# Swaps in a minibinder against an Artemia franciscana protein

Target, an endonuclease/exonuclease/phosphatase domain-containing protein (possibly one domain of it): MSQLSKTEQVLREMKQYIIDILALSKMRWKGVGQGTLDHGYVRLYSGEDNHDRAGVGIMMSPAAYRTMIKWTPTNERILFARLAATHTKVSVIVCYAPTNEADDDVKDSFYETLEAVTKDIPKHDALCFVGDLNAKVEADRKYCPEVL

Starting binder, 72 residues: MPTLTFLTRGDKLPIAKSTVEELKKNYPSLKKALENVTFEATENTLTVDYDDNISEDDELFFPYTLMEAISQ

Computed backbone of the complex, before any changes:
């Protein structure tokens, strides 16, 4: 029997344990914060105080929130959350990549930060990139079933 | 455009579309803001893009309401 890939493991954990996650990009939720919503839903967000639309967020069902180990509001384009599924840890990175028209310094800084966040993730974790990964990555990678 | 990307446990496109239509019917501010909403679905994701003319209050209400409906 072939061994399941990391992507298949992530999908199995999500299906098996009813973990629903919503990634949000280009939000006007300013600053860094956490809020409880009705019925136990939780939102986490990371945005700029002065930018109209550059924030990222994650909204979690009660089941997903109960599994959360930690989260990190890295900046207005990157948010990290780590969840304890039954058989593996799942690291989720919510991304809002700069457009191809952005200054090279902005694009380089984004990818350097993303690389740094990714390096700090325990190697046993299933890794999931979610959000608006735009045209530079061709990334219609609004879903990351493959571990990148 | 603001983007919602759901990691889901199945095909939720019909539920998402019907929820958006109910919201447009019942909430005049959302009718206008969601006029150009688009959906993209894969096996395990659903992506919703909408206009950035949505009100600040609706920018919390709409994603939450949609997520709650999809999570049923």
């Amino acid at each position: 029997m072939s061994q399941l890939s990391k992507t298949e493991q992530v999908l199995r954990e999500m299906k098996q344990y009813i973990i629903d996650i919503l990634a949000l990009s280009k939000m006007r939720w300013k600053g860094v914060g956490q809020g409880t919503l009705d019925h136990g839903y939780v939102r986490l967000y990371s945005g700029e105080d002065n930018h109209d639309r550059a924030g990222v967020g994650i909204m979690m069902s009660p089941a997903a929130y109960r599994t959360m180990i930690k989260w990190t509001p890295t900046n207005e384009r990157i948010l990290f959350a780590r969840l304890a599924a039954t058989h593996t840890k799942v690291s989720v990175i919510v991304c809002y990549a700069p457009t191809n028209e952005a200054d090279d310094d902005v694009k380089d800084s984004f990818y350097e930060t993303l690389e740094a966040v990714t390096k700090d993730i325990p190697k046993h974790d299933a890794l999931c990139f979610v959000g608006d990964l735009n045209a530079k990555v061709e990334a219609d990678r609004k879903y990351c079933p493959e571990v990148l | 455009m603001p983007t919602l990307t759901f990691l889901t446990r199945g095909d939720k496109l019909p539920i998402a579309k019907s929820t958006v239509e109910e919201l447009k019917k019942n909430y005049p501010s959302l009718k206008k803001a969601l006029e150009n909403v688009t959906f993209e679905a894969t096996e395990n994701t659903l992506t919703v893009d909408y206009d950035d003319n949505i009100s600040e209050d609706d920018e919390l209400f709409f994603p939450y309401t949609l997520m709650e409906a999809i999570s049923q």

The site centered on a target strand running from I21 to M27. The binder's first strand paired with it, T3, T5 and L7 making backbone hydrogen bonds to target S25, A23 and I21. The binder's third helix lay alongside, covering target L22, L24, W29, L37, Y41 and M59, with charged target residues such as D20, R28, D38 and R43 nearby.

All structures and binding outcomes described here came from computation, and none from experiment. A script chose the swaps and made each candidate from the template, meaning the best design up to that point.

## L7→F/N44→T/Y64→V/S71→K

L7→F/N44→T/Y64→V/S71→K was predicted to strengthen binding, and this candidate became the template. On the first strand, F7 lost leucine's backbone bond to target I21 but kept V130 and reached I18, P145 and V147. Loop residue 44 moved from target L11 and Y143 to P145. In the helix, V64 gave up tyrosine's hydrogen bonds to target D38 and H39 and rested against L37, H39 and Y41. K71 formed a salt bridge with target D20, which serine had only grazed. Wider nonpolar contact and the new charge pair may both have helped, but their effects could not be separated.

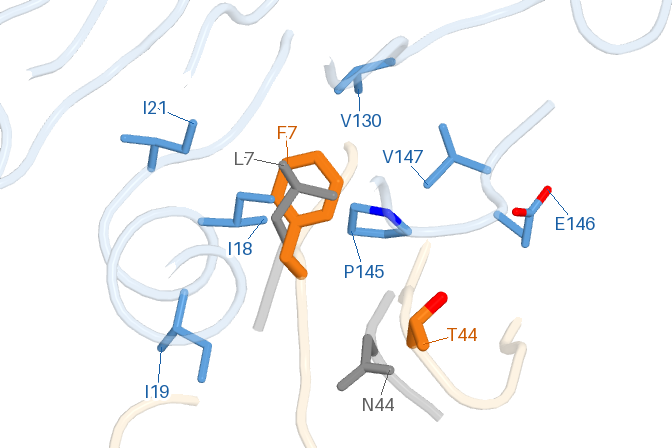
L7→F and N44→T with target I18, I21, V130, P145 and V147, showing old side chains in gray, new ones in orange and target residues in blue. These views use one predicted model apiece and draw its polar contacts as dashes; the text goes by what most predictions agree on, which may be fewer bonds.

## R9→H

R9→H was predicted to be harmless, with no clear gain, so the template stayed. In the loop after the first strand, histidine kept arginine's contact with target I19 and added K15. Arginine's positive charge therefore seemed dispensable.

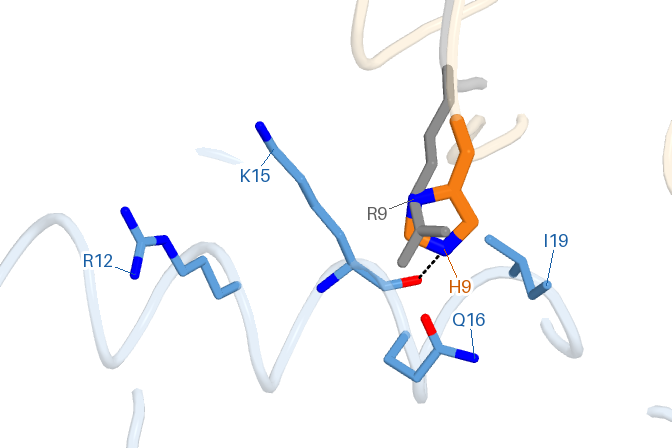
R9→H beside target R12, K15, Q16 and I19.

## L4→W/E68→V

The L4→W/E68→V candidate was a far poorer predicted binder and was discarded. It could not be placed reliably on the target. In the template, strand residue L4 had leaned on target L24, while helix residue E68 touched H39 and hydrogen-bonded to Y41. Tryptophan may have crowded the paired strands, and valine cannot make that bond, but either swap could have been responsible.

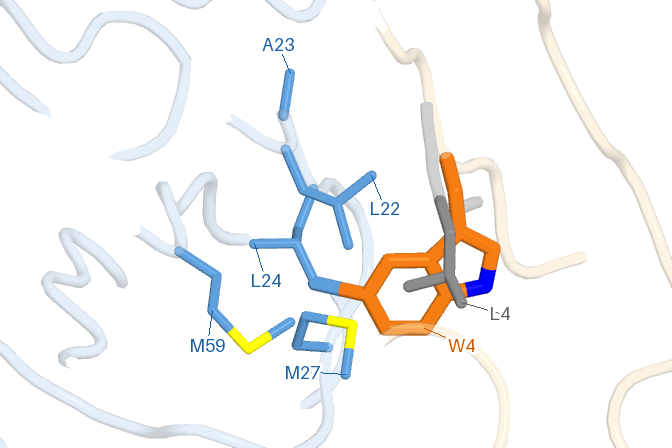
L4→W among target L22, A23, L24, M27 and M59.

## T45→I

T45→I was computed to be favorable and was carried forward. In the third strand, threonine had touched target V147, whereas isoleucine had no lasting target contact. Elsewhere, binder E59 gained a hydrogen bond to target W29. The local contacts did not explain the improvement, though isoleucine suits strands and may have steadied the binder's fold.

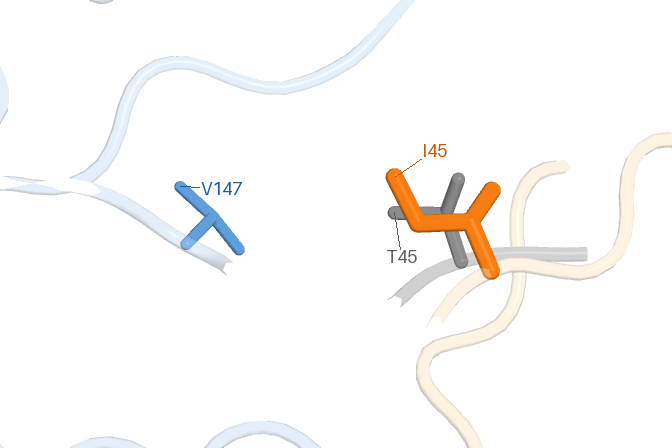
T45→I near target V147.

## R9→K

R9→K was expected to give a much weaker binder and was not kept. Lysine touched target I19 just as arginine had, and target L22 merely traded contact with binder P63 for binder L4. Neither these contacts nor charge explained so large a drop, particularly as histidine had been tolerated here.

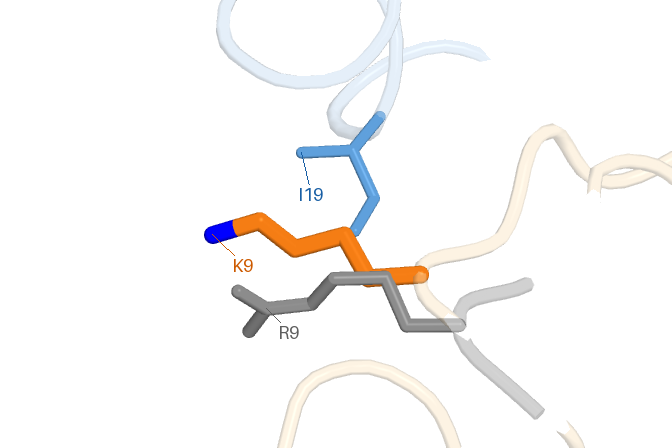
R9→K next to target I19.

## D52→E/M67→A

D52→E/M67→A was predicted to weaken binding sharply, leaving the template unchanged. In its loop, E52 preserved aspartate's backbone bonds to target R28 and R53. In the helix, methionine had spanned target D20, I21, L22 and Y41, but alanine reached only L22 and Y41. The binder shifted, with F7 leaving target I18 and R9 leaving target I19. An underfilled space at 67 was the likelier cause, although that swap was not tested alone.

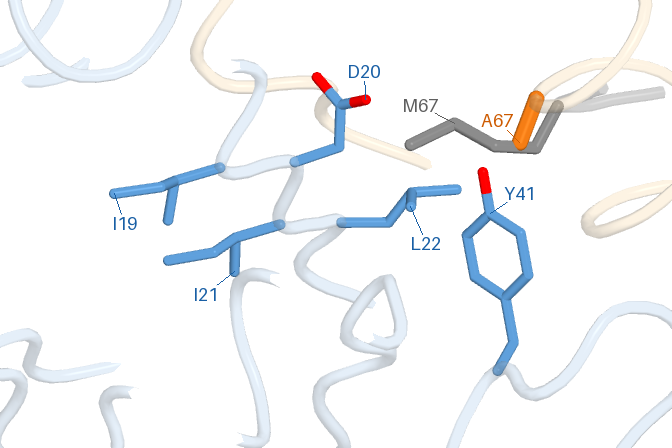
M67→A with target I19, D20, I21, L22 and Y41.

## P63→L/M67→F

The P63→L/M67→F candidate was a better predicted binder and took over as the template. Both positions lay in the third helix. Proline had touched target L22 and M59, while leucine fitted against L24, W29 and M59. F67 retained methionine's partners and added target M59, and binder K71 picked up target S61. The larger nonpolar side chains plausibly filled this hydrophobic surface more fully, and removing proline may have regularized the helix. The credit belonged to the pair.

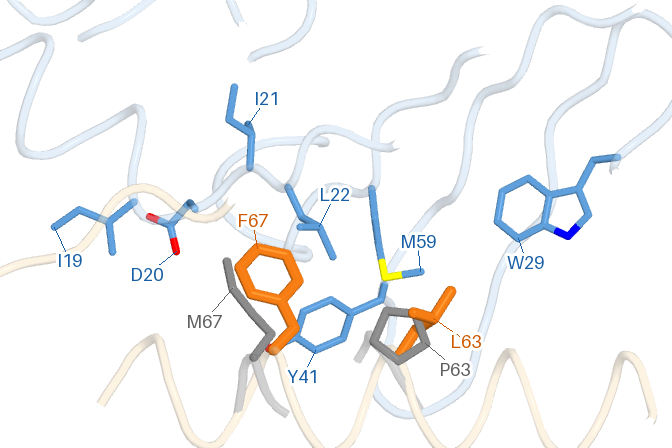
P63→L and M67→F with target D20, I21, L22, W29, Y41 and M59.

## V64→D

V64→D was computed to be highly unfavorable and was rejected. Valine had sat against target L37 and Y41. Aspartate kept both and hydrogen-bonded to the backbone and side chain of target H39, but it also put a negative charge close to target D38. Salt bridges from binder D52 to target R28 and from binder E56 to target R43 disappeared. Repulsion and the cost of partly burying a charge probably outweighed the new hydrogen bonds.

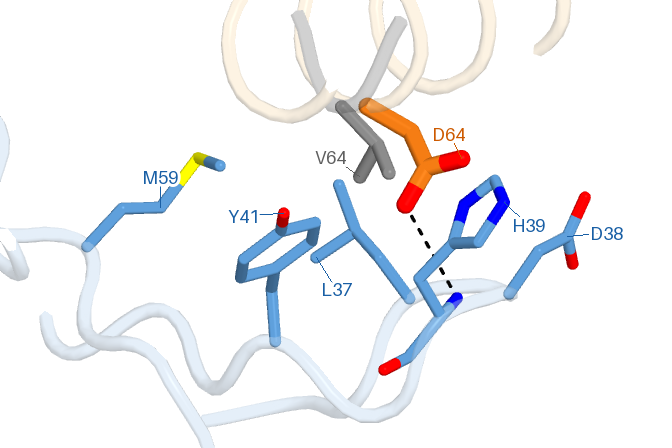
V64→D among target L37, D38, H39, Y41 and M59.

## F7→L/T44→N/S55→E/L63→M

F7→L/T44→N/S55→E/L63→M was predicted to be very harmful, and the template stood. L7 held target I18 but lost V130. N44 touched target K15, where threonine by now had no lasting partner. In a loop, S55 had skimmed target R28, yet glutamate made no stable contact despite its complementary charge. M63 kept leucine's partners and added target M27. Thinner packing at 7 may have contributed, but no one swap could be blamed.

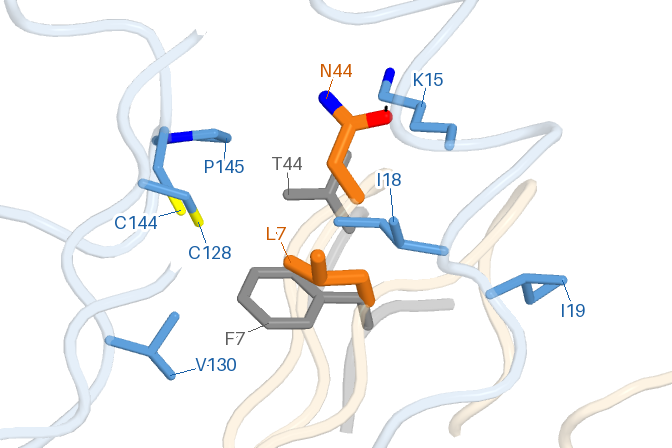
F7→L and T44→N with target K15, I18, V130 and P145.

## V64→F

V64→F was predicted to weaken binding and was set aside. The ring stayed against target Y41 and reached H39 but lost L37, while binder K71 lost target S61. Together with the aspartate result, this suggested that the spot suited a compact, uncharged side chain able to nestle against target L37.

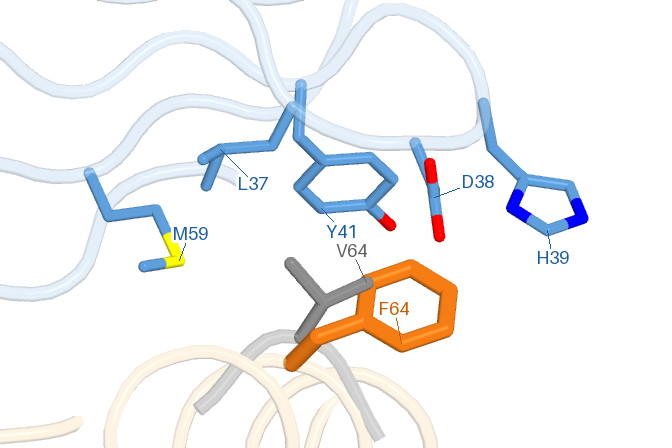
V64→F beside target L37, D38, H39, Y41 and M59.

## Y50→F/F67→H/E68→V/K71→L

Y50→F/F67→H/E68→V/K71→L was expected to make a far weaker binder and was dropped. Loop residue 50 lost its faint contact with target M27. H67 hydrogen-bonded to target Y41 and the I19 backbone but let go of L22 and M59. V68 kept target H39 and lost Y41, while L71 touched target I19 in place of the D20 salt bridge. The new polar bonds apparently could not repay the lost packing and charge pairing, though each swap's share was unknown.

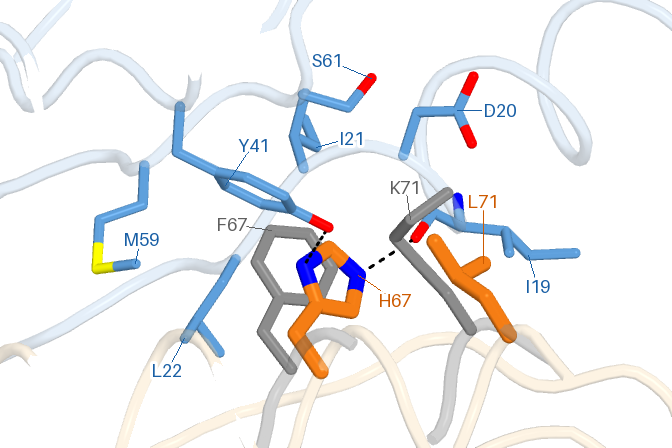
F67→H and K71→L with target I19, D20, L22, Y41, M59 and S61.

## E40→G/S55→Y

E40→G/S55→Y was computed to be strongly unfavorable and was not adopted. No dependable bound arrangement emerged. E40, in the second strand, had made no lasting target contact, and S55 had only brushed target R28, so lost contacts explained little. Glycine may have loosened the binder's sheet, or tyrosine may have crowded the loop near target R28.

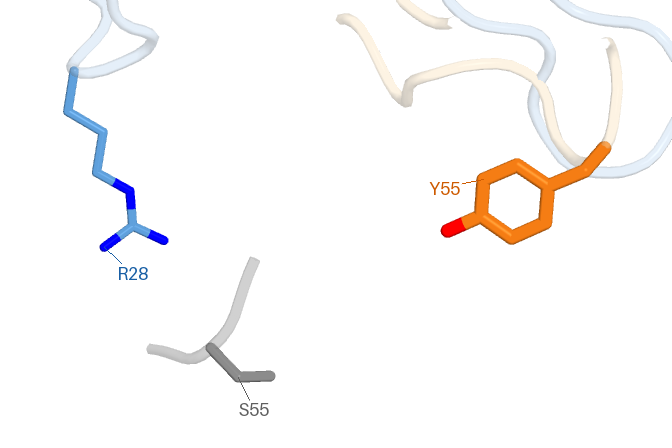
S55→Y near target R28, with the variant laid onto the template's pose.

## L4→G/E40→D/L60→R/K71→W

The L4→G/E40→D/L60→R/K71→W candidate was a much poorer predicted binder, so the template remained. G4 scarcely met the target strand where leucine had rested on L24, and position 40 still had no steady partner. Helix residue L60 had covered target W29, L37 and R43; arginine kept only L37 and brought a like charge close to R43. W71 lay against target I18 and D20 without lysine's salt bridge. Lost packing, repulsion and the missing charge pair were all plausible causes.

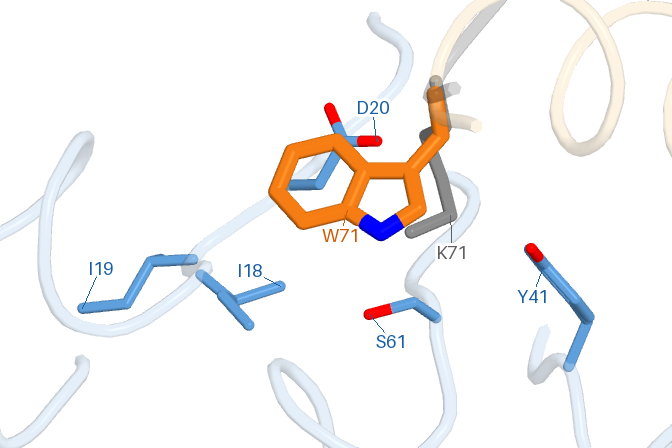
K71→W with target I18, I19, D20, Y41 and S61.

## T44→N

On its own, T44→N was predicted to be harmful, and threonine was retained. Neither residue touched the target consistently, and the only contact lost was between binder K71 and target S61. The interface offered little explanation, so threonine's advantage may have come from the shape of the binder's loop.

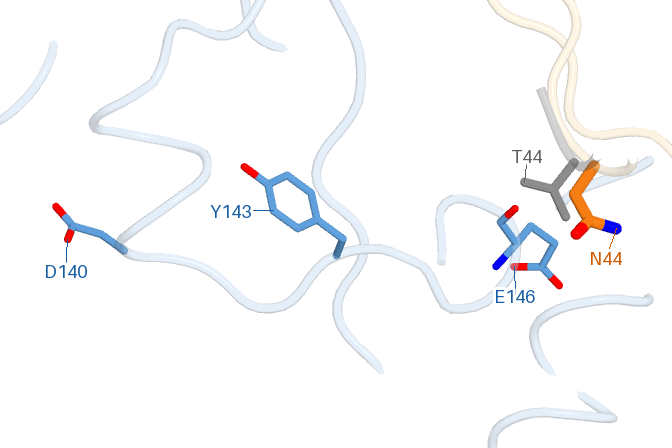
T44→N near target D140, Y143 and E146.

## T5→V/E59→M

T5→V/E59→M was predicted to weaken binding greatly and was discarded. Its position on the target was uncertain. T5 had paired with the backbone of target A23 and touched V130, roles that valine could in principle fill. Helix residue E59 had made a salt bridge with target R28 and a hydrogen bond to W29, which methionine could not reproduce. That made E59→M the stronger suspect, though it was not isolated.

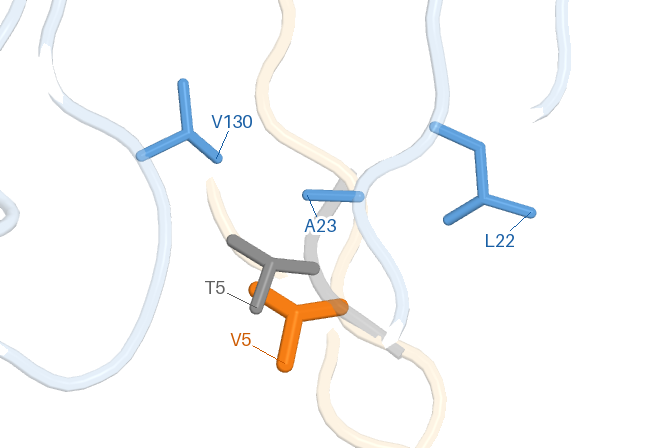
T5→V by target L22, A23 and V130, with the variant superimposed on the template's pose.

## M1→A/E59→K/L60→Q/V64→I

M1→A/E59→K/L60→Q/V64→I was expected to yield a much weaker binder and did not replace the template. It too lacked a trustworthy placement. M1 had been only in glancing contact with target K26. K59 reversed a charge that had paired with target R28, Q60 put a polar group where leucine had covered target W29 and L37, and I64 added bulk beside target L37 and Y41. The first two of these helix swaps looked the most disruptive, but that remained an inference.

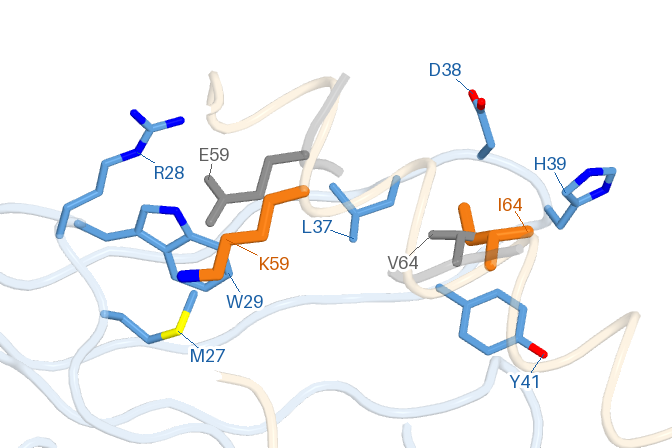
E59→K and V64→I with target R28, W29, L37 and Y41, the variant overlaid on the template's pose.

## The final design and what the target wants

The best design overall carried L7→F/N44→T/T45→I/P63→L/Y64→V/M67→F/S71→K. It was a far better predicted binder than the starting design, and its interface was modelled with confidence.

Final sequence: MPTLTFFTRGDKLPIAKSTVEELKKNYPSLKKALENVTFEATETILTVDYDDNISEDDELFFLVTLFEAIKQ

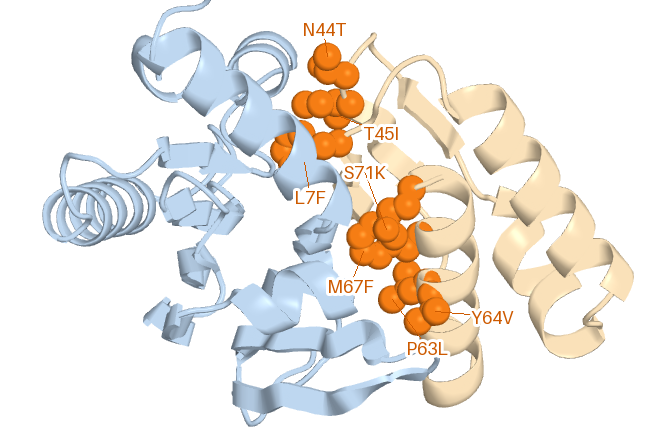
The whole final complex, with the target in pale blue, the binder in pale orange and side chains that differ from the start as orange spheres.

The predictions favored a binder strand paired through T3 and T5 with target S25 and A23, backed by nonpolar side chains: L4 on target L24, F6 on L22, and F7 on I18 and V130. Along the helix, they favored leucines at 60 and 63 around target W29, a compact valine at 64 against target L37 and Y41, and phenylalanine at 67 spanning target L22, Y41 and M59.

Around that core, the favored design matched the target's charges, with D52 and E59 at target R28, E56 at R43, and K71 at D20. E68 lay against target H39 and Y41. T44 and I45 were preferred despite lacking steady target contacts, and position 9 accepted arginine or histidine.

The clearest things to avoid, from single swaps, were aspartate or phenylalanine at 64, lysine at 9 and asparagine at 44. Combined swaps also argued, less directly, against a small or polar residue at 67, glycine or tryptophan at 4, a positive charge at 60, and loss of the charge pairs at 59 and 71. Extra hydrogen bonds did not rescue predicted binding when they came with a nearby like charge or lost hydrophobic packing.